# Side-chain requirements of a nanobody against an archaeal Lrp/AsnC regulator

The target is an archaeal transcriptional regulator of the Lrp/AsnC family, or possibly one domain of it.

Target sequence: MMVMVNEGRIVENATGPVVTAMVHLKADTEKIENISSSLSGLNFVEDIYLVTGNWDMILKVRFPDVNQMRNFLVKDLRKIEGVKDTYTSMVISIFKDRGVKFQ

Starting nanobody (VHH): QVQLQESGGGLVQAGGSLRLSCAASGNIFSINLLGWYRQAPGKEREFVASIGTLGSTDYADSVKGRFTISRDNAKNTVYLQMNSLKPEDTAVYYCAVINVDDSGEIDSAEYWGQGTQVTVSS

The predicted pose of the binder on its target:
Amino acid sequence: MMVMVNEGRIVENATGPVVTAMVHLKADTEKIENISSSLSGLNFVEDIYLVTGNWDMILKVRFPDVNQMRNFLVKDLRKIEGVKDTYTSMVISIFKDRGVKFQ
Amino acid sequence: QVQLQESGGGLVQAGGSLRLSCAASGNIFSINLLGWYRQAPGKEREFVASIGTLGSTDYADSVKGRFTISRDNAKNTVYLQMNSLKPEDTAVYYCAVINVDDSGEIDSAEYWGQGTQVTVSS
């Protein structure tokens, strides 16, 4: 089977995630556990935090490319009952992750 | 290296039902927007239905209410339940990975399967 081409450069044997983002959610308080449960089974959702401040939850997500991230954000995440608003910050560089220093 | 394989096509009388399956293998686990297209003889391939990882669905107007798309993430399989079939549903049905733009409109489709023939007789 021919290796699938994305973006005009062939990526053999799927490398690790190439897009990391922090997704901030505004959520109905009564729906927070449902939202967490819906997201917890998704391997591209690495972390889910309930936070204080102007946002209610923060997700760390990783996708193989921007298309997969957009598909999820537009078609799934915003459709979860109780999700009121989202704001996504793309990660430009990772200096330390899960206690592991990268630079 | 995503591979999609359709099955479940066949010959059915008008008003009948069929269930199509699309088995996915390779590195598309749980992050793909998947769907069905169809192509009748002499026509362009047209969108039928799509489903996201969390079960959000979209349908073409021509099939809404008659077709139901569903997804079993544990089996990496997408299904198309086709009820109340009409002769105009006759086509080769293809499974594909669908990508959308920021507004949620289909931007491209890729990793097409080989297709499965559905023929609806009157």
């Amino acid at each position: 089977m021919m290796v699938m081409v994305n973006e005009g450069r062939i990526v053999e044997n799927a490398t690790g995630p190439v897009v990391t983002a922090m997704v901030h959610l505004k959520a109905d308080t009564e729906k927070i556990e449902n939202i967490s449960s819906s997201l917890s089974g998704l391997n591209f959702v690495e972390d889910i935090y309930l936070v204080t401040g102007n946002w209610d939850m923060i997700l760390k997500v990783r996708f193989p490319d921007v298309n997969q991230m957009r598909n999820f954000l537009v078609k799934d995440l915003r459709k979860i009952e109780g999700v009121k608003d989202t704001y996504t910050s793309m990660v430009i560089s990772i200096f330390k992750d899960r206690g592991v220093k990268f630079q | 290296q995503v591979q999609l394989q359709e099955s479940g096509g066949g010959l059915v009388q008008a008003g009948g039902s069929l269930r199509l399956s699309c088995a996915a293998s390779g590195n598309i686990f749980s992050i793909n927007l998947l769907g069905w297209y169809r192509q009748a003889p002499g026509k362009e391939r047209e969108f039928v239905a799509s489903i996201g990882t969390l079960g959000s669905t979209d349908y073409a107007d021509s099939v809404k209410g008659r077709f139901t798309i569903s997804r079993d993430n544990a089996k990496n399989t997408v299904y198309l339940q086709m009820n109340s079939l009409k002769p105009e549903d006759t086509a080769v049905y293809y499974c594909a990975v669908i990508n959308v733009d920021d507004s949620g409109e289909i931007d491209s489709a890729e990793y097409w399967g080989q297709g499965t023939q559905v023929t609806v007789s009157s």

The site on the target comprises helical residues S38, N67, Q68, R70, N71, F72, V74, K75, D76, R78 and K79, and loop residues L42, F44, P64 and I80. Numbering is sequential along each chain and follows no antibody scheme.

All structures and effects described here come from computation, not experiment. Each variant carries substitutions in the nanobody and is compared with the template, the best design up to that point.

## 1. G52D/D58W/S103I

The G52D/D58W/S103I variant is predicted to be a far worse binder than the template, with no reliable pose. In the template's CDR2, G52 lies beside target D76 and D58 forms a salt bridge with target K75, while S103 in CDR3 grazes target V74. Charge repulsion at 52 and loss of the salt bridge are plausible causes, but cannot be separated.

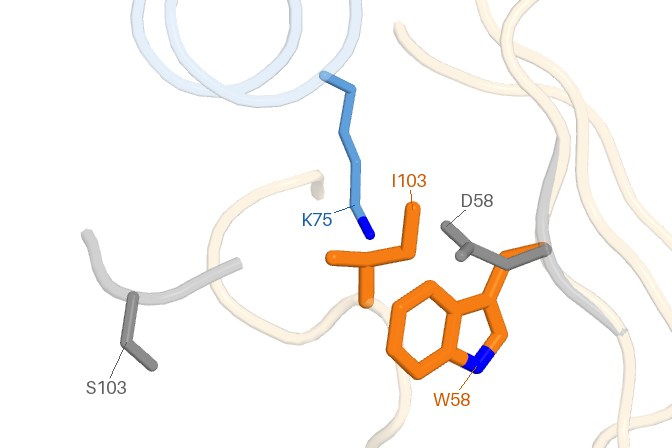
D58W and S103I near target K75, laid onto the template's pose, with old side chains gray, new ones orange and target residues blue. The close-ups each come from a single predicted structure, whose polar contacts are dashed; the text counts only contacts that most of the models share.

## 2. L33Q/V100I/D101Y

In this binder, L33Q/V100I/D101Y greatly reduces predicted binding and leaves the pose uncertain. Beforehand, L33 in CDR1 and V100 in CDR3 both rest against target N71 and K75, and D101 brushes target R70 and V74. Polar glutamine may suit this packing poorly, although no single substitution can be blamed.

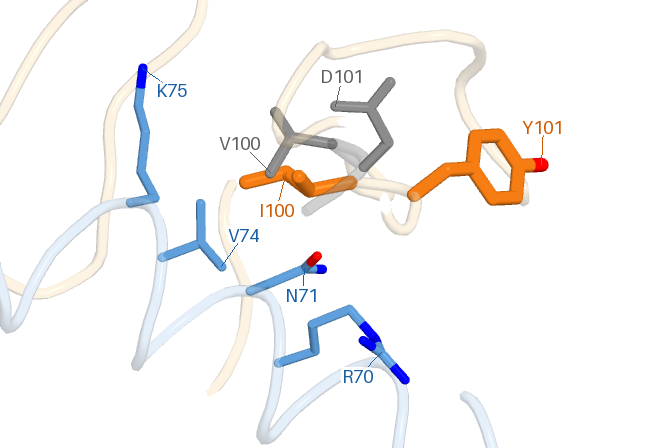
V100I and D101Y with target R70, N71, V74 and K75.

## 3. D107T

Per the model, D107T moves binding upward, and the variant becomes the template. This CDR3 position has no persistent target contact as either residue. Elsewhere, binder T53 gains a hydrogen bond to target D76, and binder D58 a salt bridge to target K79. The effect appears indirect, perhaps through loop conformation or the removal of a charge.

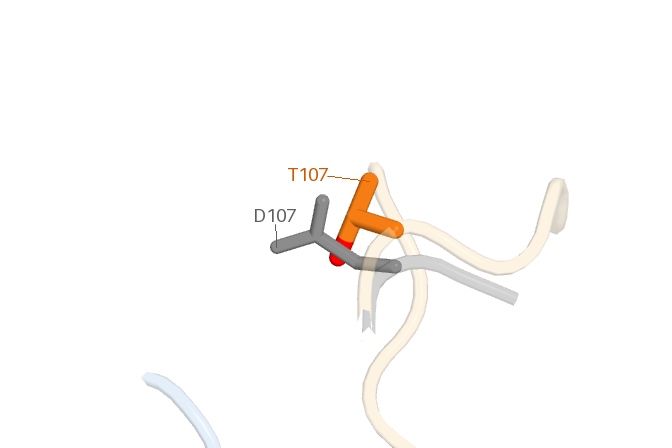
D107T, with no target residue close enough to draw.

## 4. N99T

Against this target, the N99T variant is a worse predicted binder than the template. Threonine keeps this CDR3 position's contact with target N67 but loses the hydrogen bond to target N71, probably because its hydroxyl lacks the amide's reach. Binder I31 also leaves target F44, and a new backbone hydrogen bond between binder S56 and target D76 does not compensate.

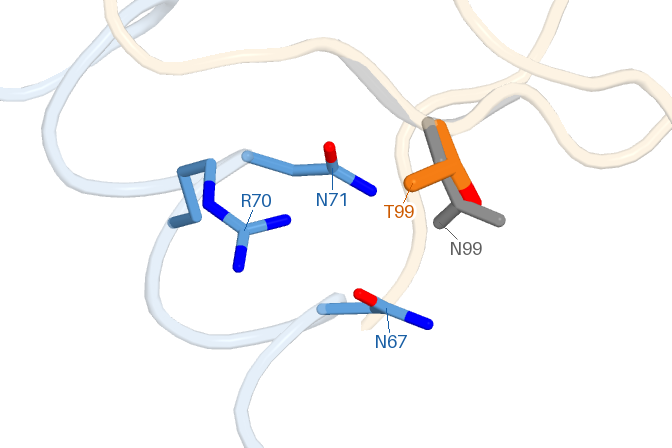
N99T with target N67, R70 and N71.

## 5. Y111F

Y111F leaves predicted binding essentially unaltered and is not retained. Neither aromatic residue at this CDR3 position engages the target steadily, so the hydroxyl appears dispensable.

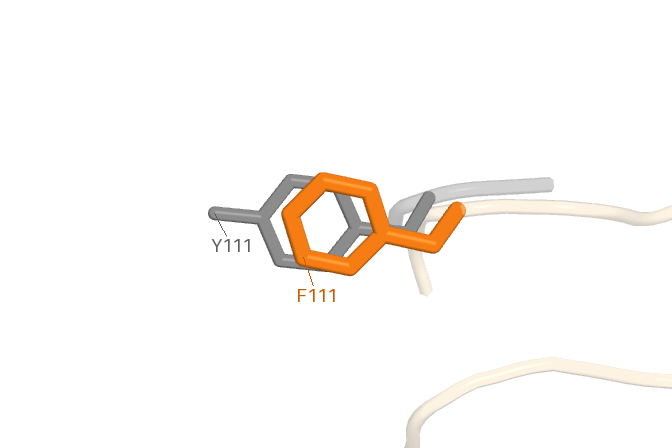
Y111F, with no target residue within drawing distance.

## 6. G52N

After G52N, modelled binding falls far below the template's, and no dependable pose emerges. The original glycine only just touches target D76. Because asparagine is neutral, the result points to a lack of room, or to a backbone shape that requires glycine.

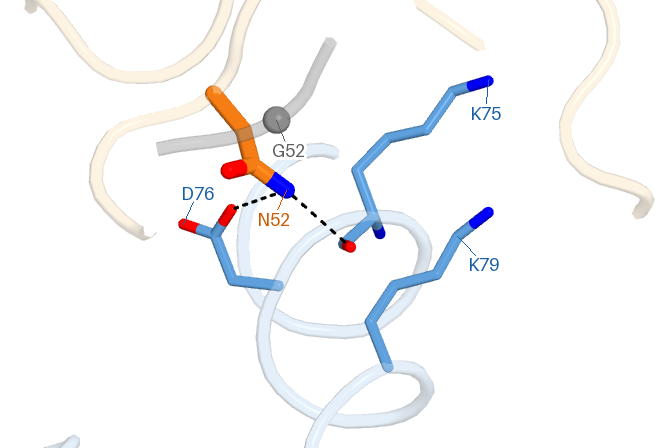
G52N with target K75, D76 and K79.

## 7. L33T

The L33T variant is expected to bind less well than the template. Leucine spans target N71 and K75, whereas the shorter threonine reaches only K75. Binder S50 gains a hydrogen bond to that lysine, but the binder G104 backbone loses its own, and binder I31 separates from target F44. Leucine's longer nonpolar chain seems to fill this space better.

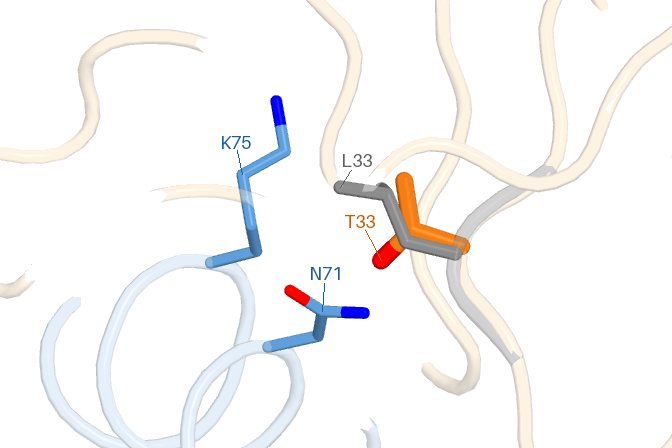
L33T with target N71 and K75.

## 8. T53V/V100I/Y111F

Together, T53V/V100I/Y111F boosts predicted binding, and all three substitutions enter the template. In CDR2, V53 gives up threonine's side-chain hydrogen bond to target D76, keeps the backbone one, and packs against target F72 as well as F44. A methyl in place of a hydroxyl plausibly suits these aromatic neighbours.

Binder I100 retains target N71 and V74, adds a backbone hydrogen bond to R70 and releases K75, while binder F111 stays off the interface. Target K75 trades its bond to binder G104 for one to S50 and packing with S56, which also gains a backbone bond to target D76. This variant alone cannot apportion the credit.

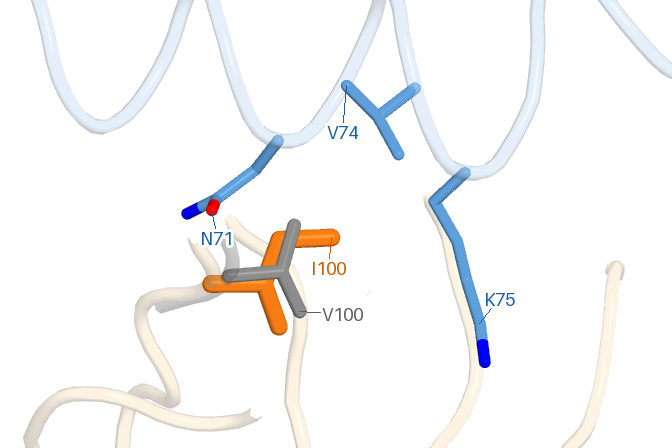
V100I with target N71, V74 and K75.

## 9. L54P/D58W/D101H

In the model, L54P/D58W/D101H sends binding sharply downward, without a credible pose. The template's L54, in CDR2, nestles among target L42, F72 and I80, and contacts target D76 through both packing and a backbone hydrogen bond. Proline has less reach and no backbone NH. However, D58W also removes the salt bridge to target K75, and D101H alters a marginal contact with target R70 and V74, so the cause is unresolved.

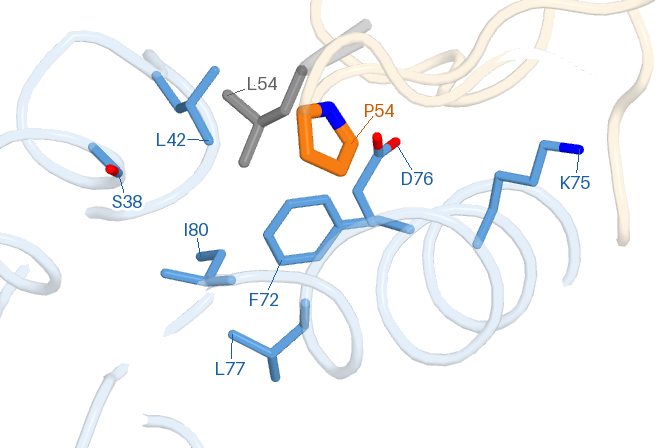
L54P laid onto the template's pose, with target S38, L42, F72, K75, D76, L77 and I80.

## 10. L54Y/N99H/D102E

The L54Y/N99H/D102E variant is computed to be a much poorer binder than the template. Binder Y54 keeps target D76 and I80 but exchanges L42 and F72 for S38, suggesting that the ring fits the hydrophobic patch badly. In CDR3, H99 lacks the hydrogen bond to target N71, and E102, despite its unchanged charge, loses the salt bridge to target R70. Binder I31 and V53 also part from target F44 and F72, respectively. Any of these losses may contribute.

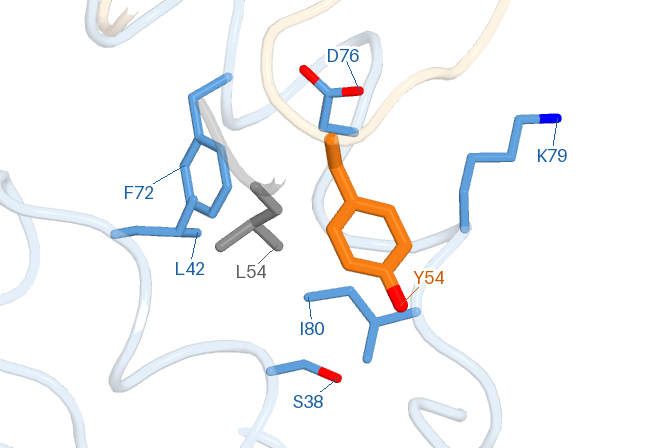
L54Y with target S38, L42, F72, D76, K79 and I80.

## 11. D58F

On its own, D58F strongly reduces predicted binding. The salt bridge to target K75 gives way to a glancing contact. Binder S50 and S56 lose their hydrogen bond and packing, respectively, with the lysine side chain, although I100 now rests against it. Binder N99 also loses its bond to target N71. The carboxylate may therefore position K75 for other partners, a role that neither phenylalanine nor the earlier tryptophan could be expected to fill.

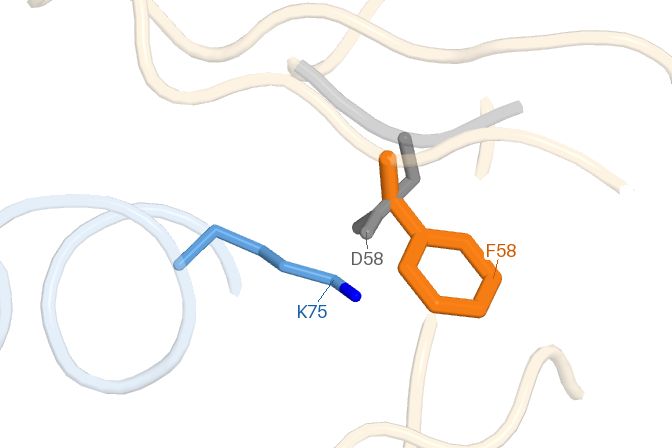
D58F with target K75.

## 12. I31G

Relative to the template, modelled binding drops steeply after I31G. This CDR1 isoleucine covers target F44, P64 and Q68, whereas glycine scarcely reaches Q68. Binder N32 and N99 lose their hydrogen bonds to target Q68 and N71, respectively, and binder V53 loses target F72. The spread of these losses suggests that I31 helps seat all three loops.

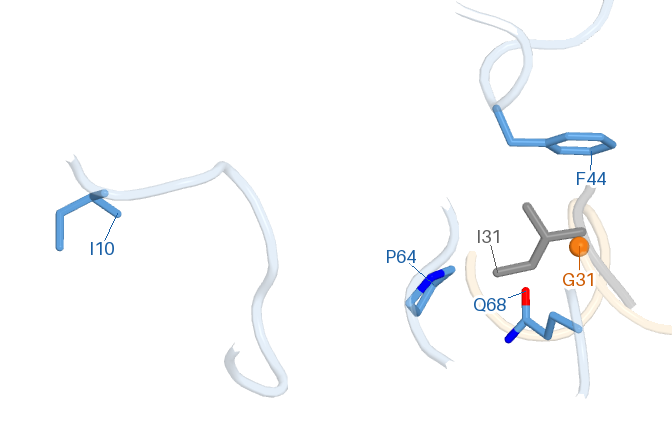
I31G with target I10, F44, P64 and Q68.

## 13. S56N

The S56N variant is predicted to be a better binder than the template and replaces it. Like serine, this CDR2 asparagine hydrogen-bonds to the backbone of target K75. It now bonds to target D76 through its side chain instead of its backbone, and packs against target K79 instead of K75. The longer amide probably bridges these polar groups more readily. Nearby, binder V53 gains packing with target D76, while binder L54 loses target F72.

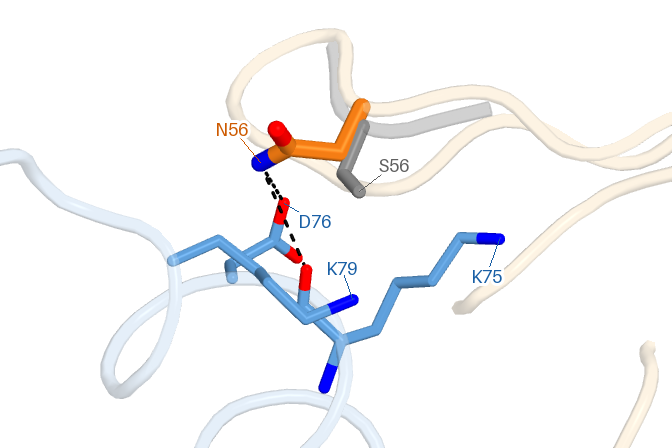
S56N with target K75, D76 and K79.

## 14. L54G

In this binder, L54G is expected to weaken binding severely, and no convincing pose remains. Glycine removes the side chain that lay against target L42, D76 and I80, and may also loosen the loop. This single substitution supports the idea that L54 is a hydrophobic anchor.

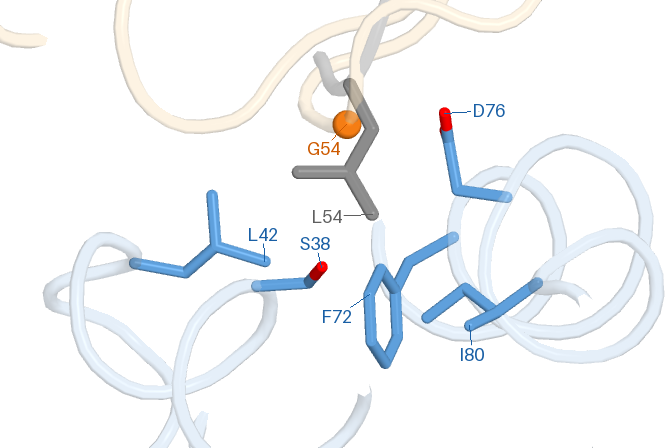
L54G with target S38, L42, F72, D76 and I80.

## 15. I100V

Per the model, the reversion I100V moves binding neither up nor down appreciably, so isoleucine stays. Valine preserves the contacts with target N71 and V74 and regains K75. Binder L54 recovers target F72, and the hydrogen bond to target K75 passes from binder S50 back to G104. With Y111F also neutral alone, T53V is the likeliest source of the gain in variant 8, though it is never tested singly.

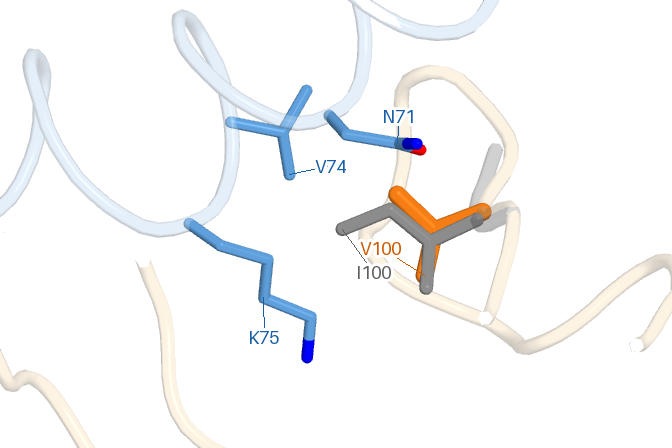
I100V with target N71, V74 and K75.

## 16. G52E

The G52E variant is a far worse predicted binder than the template and yields no trustworthy pose. Glycine lies just within reach of target K75 and D76. Glutamate could in principle pair with the lysine, but every replacement tried here accompanies a lost pose, which suggests that there is little room for a side chain of either acidic or neutral character.

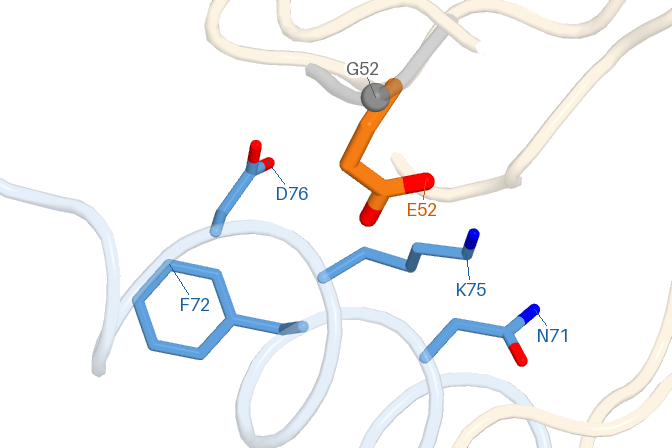
G52E with target N71, F72, K75 and D76.

## The resulting design and what the target favors

The best design is variant 13, which carries T53V/S56N/V100I/D107T/Y111F. It is predicted to bind far better than the starting nanobody, with a confidently modelled interface.

Final sequence: QVQLQESGGGLVQAGGSLRLSCAASGNIFSINLLGWYRQAPGKEREFVASIGVLGNTDYADSVKGRFTISRDNAKNTVYLQMNSLKPEDTAVYYCAVINIDDSGEITSAEFWGQGTQVTVSS

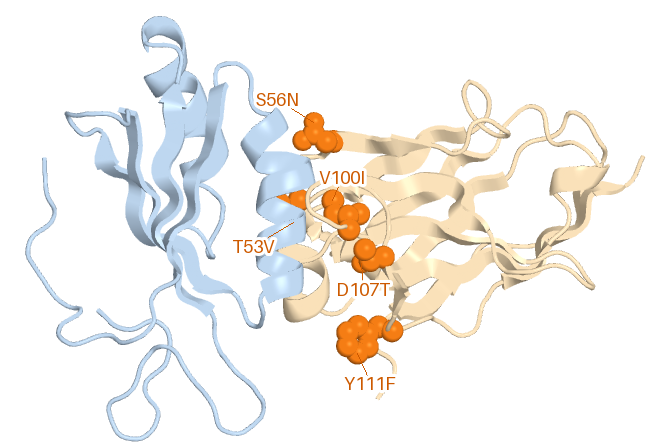
The final complex, with the target pale blue, the binder pale orange and side chains that differ from the start as orange spheres.

The predictions favor aliphatic binder residues on the target's nonpolar surfaces: I31 over F44 and P64, V53 against F44 and F72, L54 against L42 and I80, and L33 across N71 and K75. Valine and isoleucine serve equally at binder position 100, beside target N71 and V74.

Around this packing, they favor polar groups of suitable reach: binder N56 for target D76 and the K75 backbone, N99 for target N71, and probably D102 for target R70. Binder N32 and S50 add hydrogen bonds to target Q68 and K75, respectively. Binder D58 is worth keeping, although its salt bridge to target K75 is not evident in the final model, and threonine is preferred to aspartate at 107, apparently for indirect reasons.

The changes to avoid in the binder, according to the predictions, are replacing G52, trimming I31, L33 or L54, placing an aromatic residue at 58, and giving up the amide at 99.